Scientist: What surface does this minibinder cover? The target is an ANTAR domain-containing protein from Micrococcales, possibly just one domain of it.

Target: MGLCGSNTGALSDEDSAIGLALVDVATISLLHEQALRESTLVNDQLQRALNSRVLIEQAKAVIAQMNGVDMNEAFARLARYARPDHLNLREPSGKIVEGSLAL

Starting binder: SNESLKIQRKGFKKLLKINKKIDKLDSRVISGDKNSKAIEKAIDKIFKLQLRIKELLKEVAGSSDPKKIKKLEKRILKLIKRVNKLLAKFN

Structure prediction before any mutation:
Amino acid sequence: MGLCGSNTGALSDEDSAIGLALVDVATISLLHEQALRESTLVNDQLQRALNSRVLIEQAKAVIAQMNGVDMNEAFARLARYARPDHLNLREPSGKIVEGSLAL
Amino acid sequence: SNESLKIQRKGFKKLLKINKKIDKLDSRVISGDKNSKAIEKAIDKIFKLQLRIKELLKEVAGSSDPKKIKKLEKRILKLIKRVNKLLAKFN
């Protein structure tokens, strides 16, 4: 870009070609970096979603251990707690794991 | 490489869509669906498959061998097909 600005056609053409090549390389590098960032963001989204499922499994284990029940009954308790307000299981599971909710 | 990134992006998006379908199955369990025990068992199987798919996507990210990357992609697609079969039982 900053390589152009002369009225001499041959030198201006060569400077223009070099400038366009540098812009093309910079553009390709930026698009590659952007694609890498997008892949990282999607992976982070996925990790958060899977961590919610891990948390639910941990909560079931806590309920089972603390109450002497099997995992099926632990899940039933969690589902019954969530049922009246149609709660997502993540929030009560988090409270169970951290100890602020007992079922 | 660009091929590795494309496979990773596509795979991560598939796993997110699978998780949204699991969330719908969760809602059925919370509502007291008569199939709740079978649904819970399917969710457990699907989650284990999601973890395996995620590990294979991590291997794709760590590989520069195009032949290995293509083999990993085939394995990932096969596992996604298994997930879809499990999901189809409840829709």
């Amino acid at each position: 870009m900053g390589l152009c600005g002369s009225n001499t056609g041959a030198l201006s053409d060569e400077d223009s070609a070099i400038g366009l090549a540098l812009v093309d390389v910079a553009t390709i590098s930026l698009l590659h970096e952007q694609a890498l960032r997008e892949s990282t963001l999607v992976n982070d989204q996925l990790q958060r979603a899977l961590n919610s499922r891990v948390l639910i499994e941990q909560a079931k284990a806590v309920i089972a251990q603390m109450n002497g029940v099997d995992m099926n009954e632990a899940f039933a308790r969690l589902a019954r707690y969530a049922r009246p307000d149609h709660l997502n299981l993540r929030e009560p599971s988090g409270k169970i794991v951290e100890g602020s909710l007992a079922l | 490489s660009n091929e590795s990134l494309k496979i990773q992006r596509k795979g991560f998006k598939k796993l997110l869509k699978i998780n949204k379908k699991i969330d719908k199955l969760d809602s059925r369990v919370i509502s007291g669906d008569k199939n709740s025990k079978a649904i819970e068992k399917a969710i457990d199987k699907i989650f284990k498959l999601q973890l395996r798919i995620k590990e294979l996507l991590k291997e794709v990210a760590g590989s520069s061998d195009p032949k290995k990357i293509k083999k990993l992609e085939k394995r990932i697609l096969k596992l996604i097909k298994r997930v879809n079969k499990l999901l189809a039982k409840f829709n």

Colleague: A mostly helical surface, where nonpolar patches alternate with charged side chains. The binder's first two helices lie against it. All the structures and binding effects we discuss are computed, and none is measured. Each step makes a substitution in the reference, the highest-ranking design up to that point.

Scientist: The first step is F47W. In the binder's second helix, F47 rests against the target's L50, R53 and V54. What does tryptophan do there?

Colleague: It ranks far lower, and the variant has no reliable predicted placement on the target. The larger double ring may not fit where phenylalanine does. F47 stays.

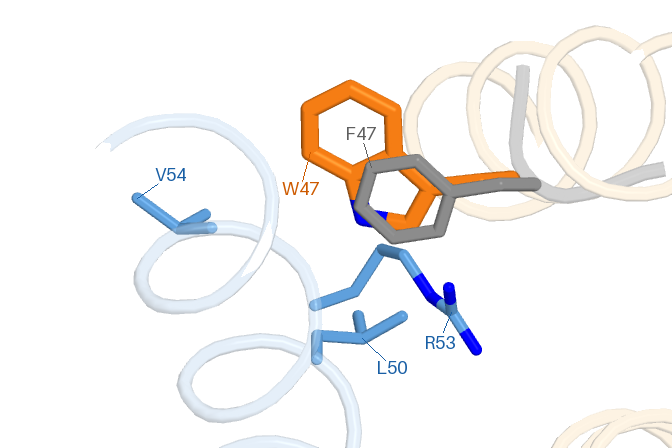
F47W beside target L50, R53 and V54, with the old side chain gray, the new one orange and target residues blue. The close-ups each come from a single predicted structure, whose polar contacts are dashed; the description keeps to bonds found in a majority of the models.

Scientist: And L16H? That first-helix leucine lies against the target's Q45 and L46.

Colleague: It is expected to reduce affinity sharply. The binding arrangement becomes uncertain, so I can only infer that a polar ring is a poor replacement for leucine against a nonpolar neighbor like L46.

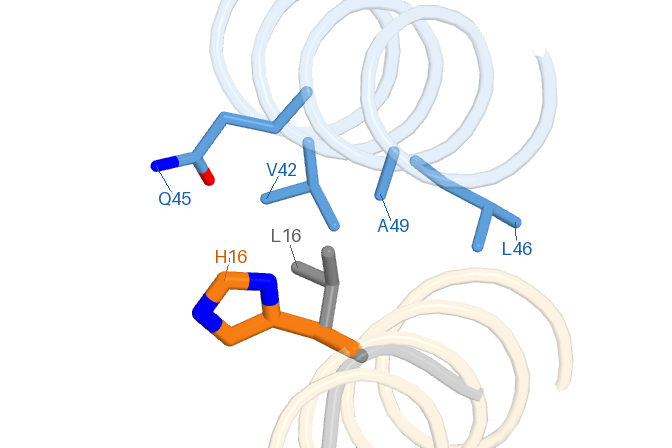
L16H near target V42, Q45, L46 and A49, with the variant laid onto the earlier design's pose.

Scientist: Late in the first helix, I30 contacts the target's A82, R83 and L89, with a backbone hydrogen bond to R83. How does I30F fare?

Colleague: Far lower in the ranking, with no dependable model of the complex. Both residues are hydrophobic, so size or shape is the likelier problem: a rigid ring may crowd this corner.

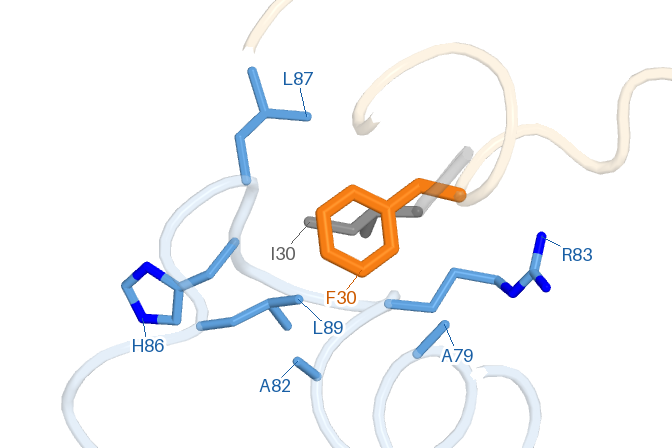
I30F among target A79, A82, R83, H86, L87 and L89.

Scientist: Next is R9W, in the first helix. R9 leans on the target's E38 and forms a salt bridge with it.

Colleague: This ranks higher and becomes the reference. W9 lies against E38 and S39, and the binder's K54 gains contact with target L46. An exposed salt bridge is often worth little because water competes for both charges, so covering the surface with a broad ring may be the better trade.

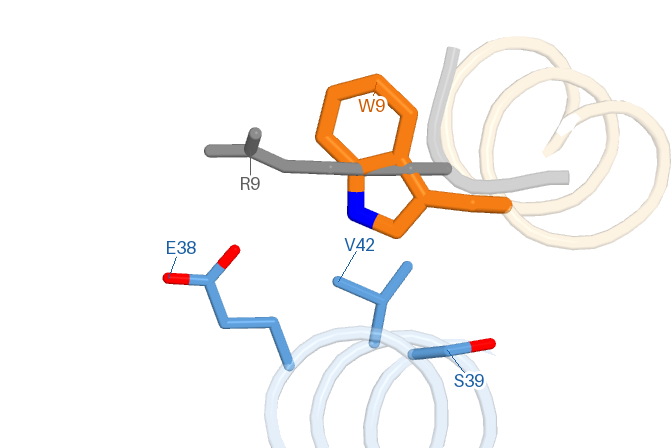
R9W beside target E38, S39 and V42.

Scientist: What about N19D? In this reference, the first helix's N19 only grazes the target's A49.

Colleague: Predicted affinity falls, so we keep asparagine. D19 makes fuller contact with A49, but a methyl group offers a carboxylate nothing in exchange for lost water. That may be the cost.

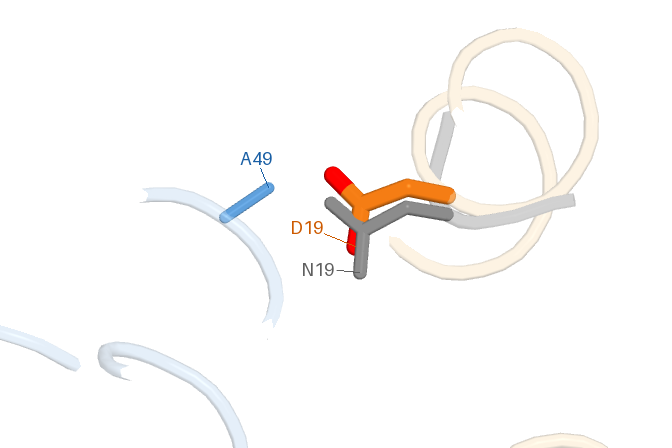
N19D next to target A49.

Scientist: F12A removes a first-helix ring that sits against the target's V42, N43 and L46. What follows?

Colleague: The ranking is essentially unchanged, and the reference keeps F12. Alanine just brushes those residues, and binder K54 loses contact with target L46. Apparently this design can spare the ring, despite its contacts.

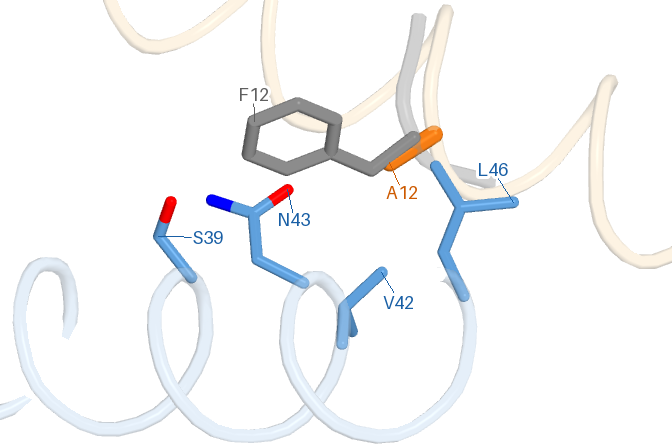
F12A facing target S39, V42, N43 and L46.

Scientist: Back to the leucine against target Q45 and L46. What happens with L16D?

Colleague: It ranks far lower, without a trustworthy bound structure. Together with histidine, this suggests that position 16 needs a nonpolar side chain. Aspartate both shortens the reach and brings a charge toward L46.

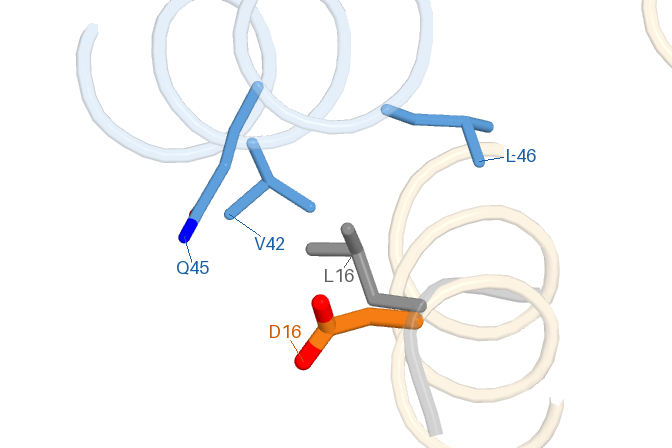
L16D near target V42, Q45 and L46, with the variant laid onto the earlier design's pose.

Scientist: And F12V, putting valine where the ring meets target V42, N43 and L46?

Colleague: That is expected to reduce affinity. The binder shifts: V12 meets Q45 and L46, while W9 hydrogen-bonds to E38 and reaches L41 and Q45. Meanwhile binder L5, L15 and L16 lose their contacts with target L36, L46 and Q45, respectively. Since alanine is tolerated, lost bulk alone cannot explain it. Valine's branched shape may favor a poorer seating.

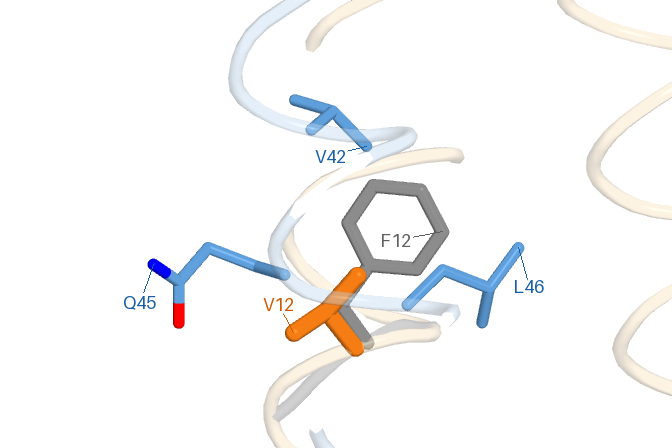
F12V near target V42, Q45 and L46, with the old binder laid onto the new pose.

Scientist: D26, in the first helix, forms a salt bridge with the target's R53. How does D26M compare?

Colleague: It ranks lower. Methionine reaches the target's F75 and L89, but the bridge is gone. So are binder V29's backbone hydrogen bond to R83, D44's salt bridge to K60 and K54's contact with L46. The new nonpolar contacts seem not to repay those losses, so D26 remains.

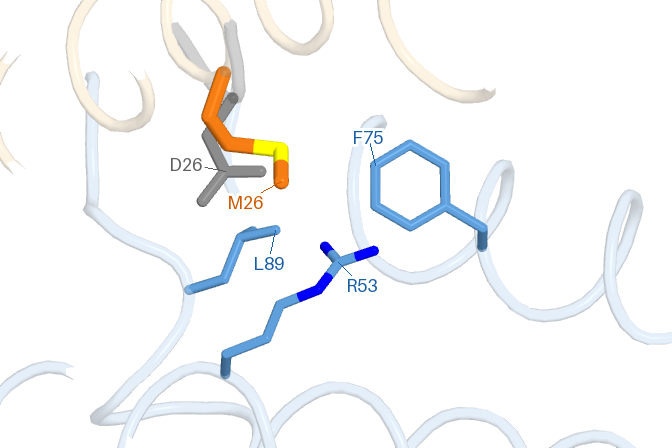
D26M among target R53, F75 and L89.

Scientist: What of K13F? This first-helix lysine rests on the target's V42.

Colleague: A large drop in predicted affinity rules it out. The ring hardly reaches V42, and binder D23 loses its salt bridge to target R53. That distant loss hints at a disturbed fit, though the contacts don't fully explain so large an effect.

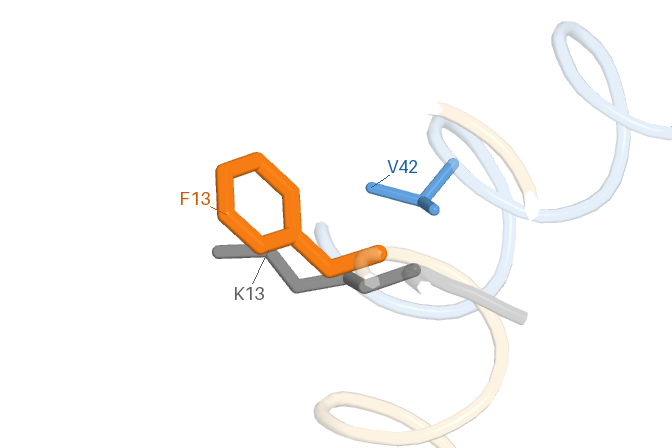
K13F beside target V42.

Scientist: With F12L, leucine replaces the ring against target V42, N43 and L46. Where does that land?

Colleague: Lower than the reference. L12 keeps only N43, and the bridge from binder D23 to target R53 disappears here too. Like valine, leucine may alter how the helix sits. Being hydrophobic is evidently not enough at this position.

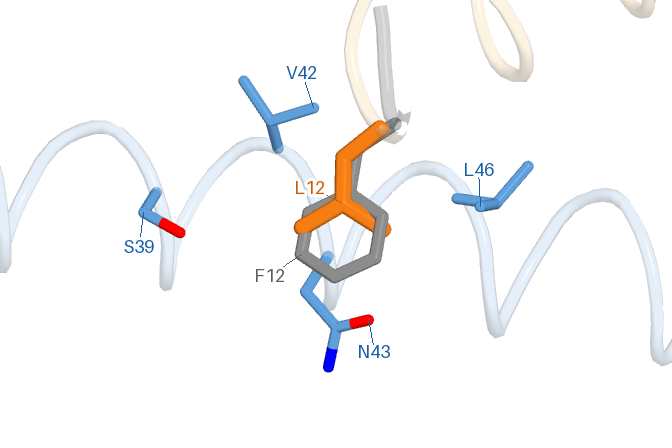
F12L facing target S39, V42, N43 and L46.

Scientist: Near the start of the first helix, L5 touches the target's L36. What does L5I do?

Colleague: It is expected to enhance affinity, and the reference now carries it along with W9. I5 keeps L36 and adds H32 and A35. Isoleucine is the same size as leucine but branches closer to the backbone, which probably fits this patch more snugly.

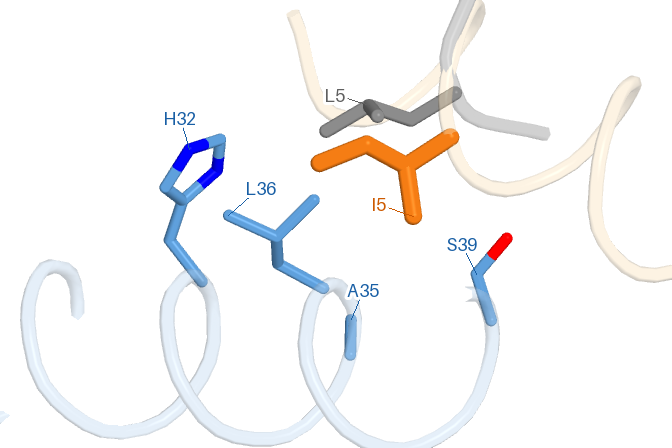
L5I near target H32, A35, L36 and S39.

Scientist: Now F12A comes up on this reference, where the ring still meets target V42, N43 and L46. What is the result?

Colleague: This time it ranks lower, so F12 stays. Alanine again only skims those residues. Binder L16 gains contact with V42, but I5 loses H32, A35 and L36. The ring may help hold the helix where isoleucine can reach its patch. A substitution that is neutral in one design can be costly in a close relative.

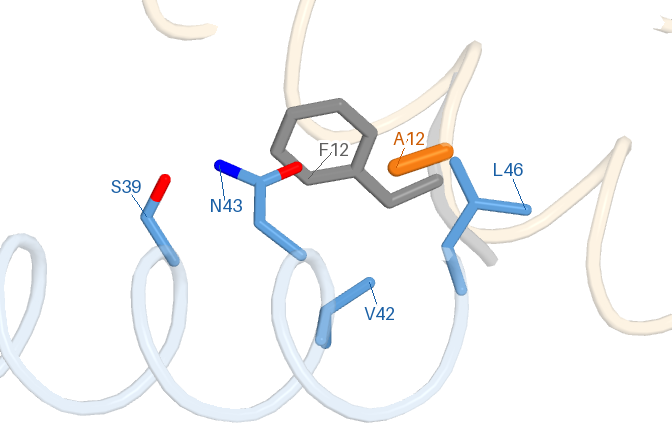
F12A in the I5 design, facing target S39, V42, N43 and L46.

Scientist: Then I22L, also in the first helix. I22 makes only glancing contact with the target's R53.

Colleague: The variant ranks higher and is carried forward. L22 settles against R53 and gains a backbone hydrogen bond with it. Leucine's side chain cannot make that bond itself, so its shape presumably lets the helix and the arginine sit together more closely.

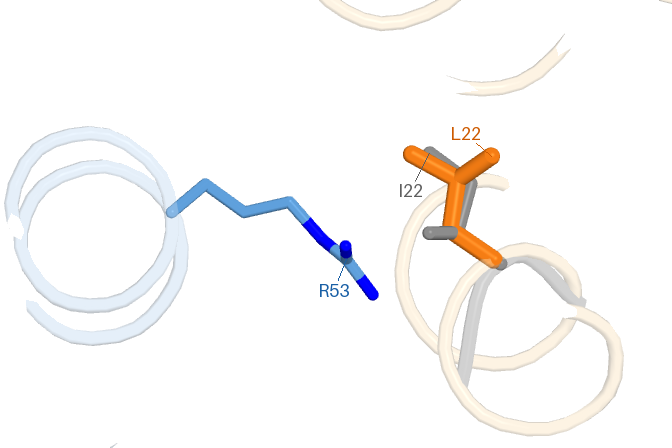
I22L beside target R53.

Scientist: In the second helix, E40 starts out bridging to the target's K60, though in the current reference it just lies against F75. What about E40I?

Colleague: It is expected to enhance affinity, so I40 joins the reference. It contacts the target's N72, F75 and A76, although binder Q50 loses touch with target L50. An aromatic ring and an alanine plausibly suit a nonpolar partner better than an unpaired charge.

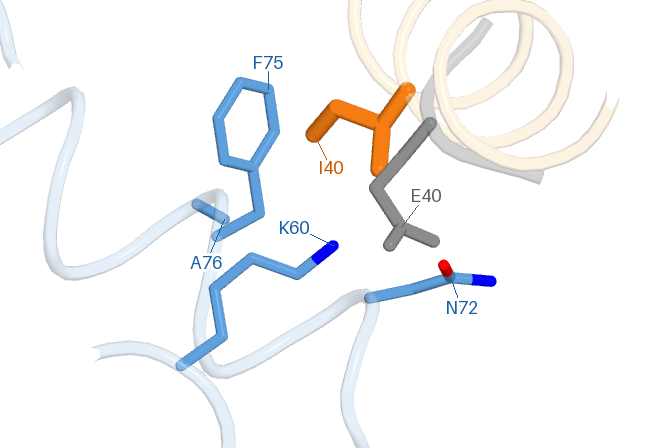
E40I near target K60, N72, F75 and A76.

Scientist: The binder's F47 now lies against the target's R53 and E57. How does F47D rank?

Colleague: Far lower, and it is not kept. D47 forms a salt bridge with R53 but also sits near the negatively charged E57. Binder N19 loses a hydrogen bond it now has with R53, and I5 loses H32 and A35. Repulsion and lost ring contact probably outweigh the bridge. Given the tryptophan result, this site seems particular about both size and chemistry.

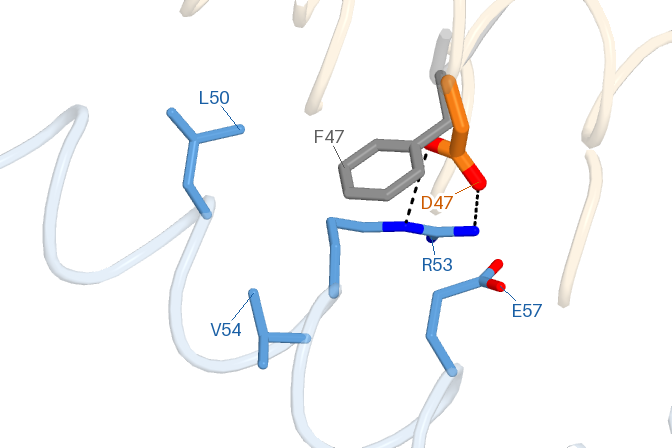
F47D among target L50, R53, V54 and E57.

Scientist: And D26R? The aspartate currently bridges to the target's R53 and touches L89.

Colleague: Predicted affinity drops steeply, and no convincing bound arrangement emerges. Arginine would put a positive charge beside R53, turning attraction into repulsion. That fits the milder penalty for neutral methionine.

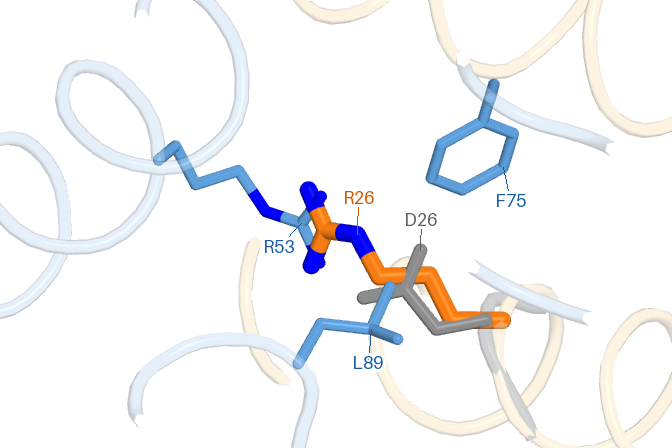
D26R near target R53, F75 and L89, with the variant laid onto the earlier design's pose.

Scientist: Which design comes out best overall?

Colleague: The one combining L5I, R9W, I22L and E40I. It ranks far higher than the start, and its interface is predicted with confidence.

Final binder: SNESIKIQWKGFKKLLKINKKLDKLDSRVISGDKNSKAIIKAIDKIFKLQLRIKELLKEVAGSSDPKKIKKLEKRILKLIKRVNKLLAKFN

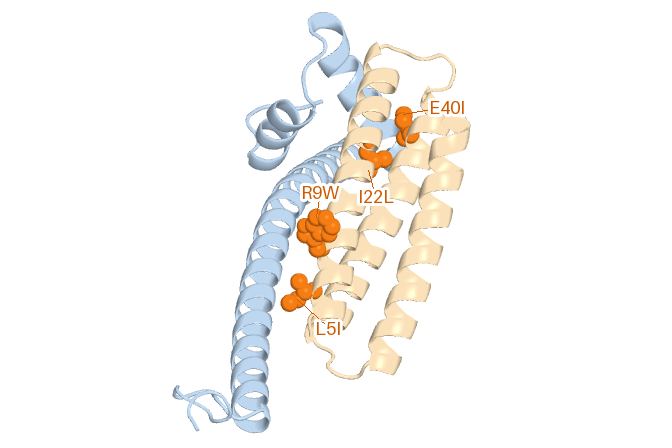
The final complex, with the target pale blue, the binder pale orange and side chains that differ from the start as orange spheres.

Scientist: So what does this target want from a binder?

Colleague: The predictions favor well-fitted nonpolar side chains along the target's long helix. That means binder I5 against H32, A35 and L36, W9 over S39, F12 against V42, N43 and L46, and L16 against Q45 and L46. Toward the other end, they favor isoleucine at 30, by the target's A79, A82, R83 and L89, and at 40, by N72, F75 and A76.

Between these patches, target R53 is the hub. It pairs with binder D23 and D26, hydrogen-bonds with N19, and is flanked by L22 and F47. The predictions favor keeping position 26 acidic, asparagine at 19 and phenylalanine at 47.

They disfavor polar residues at 16, aspartate at 19 or 47, and methionine or especially arginine at 26. Smaller replacements for F12 bring no gain, and bulk is no general remedy either: phenylalanine at 13 or 30 and tryptophan at 47 all rank far lower. Judge a new contact by what the rest of the interface gives up for it.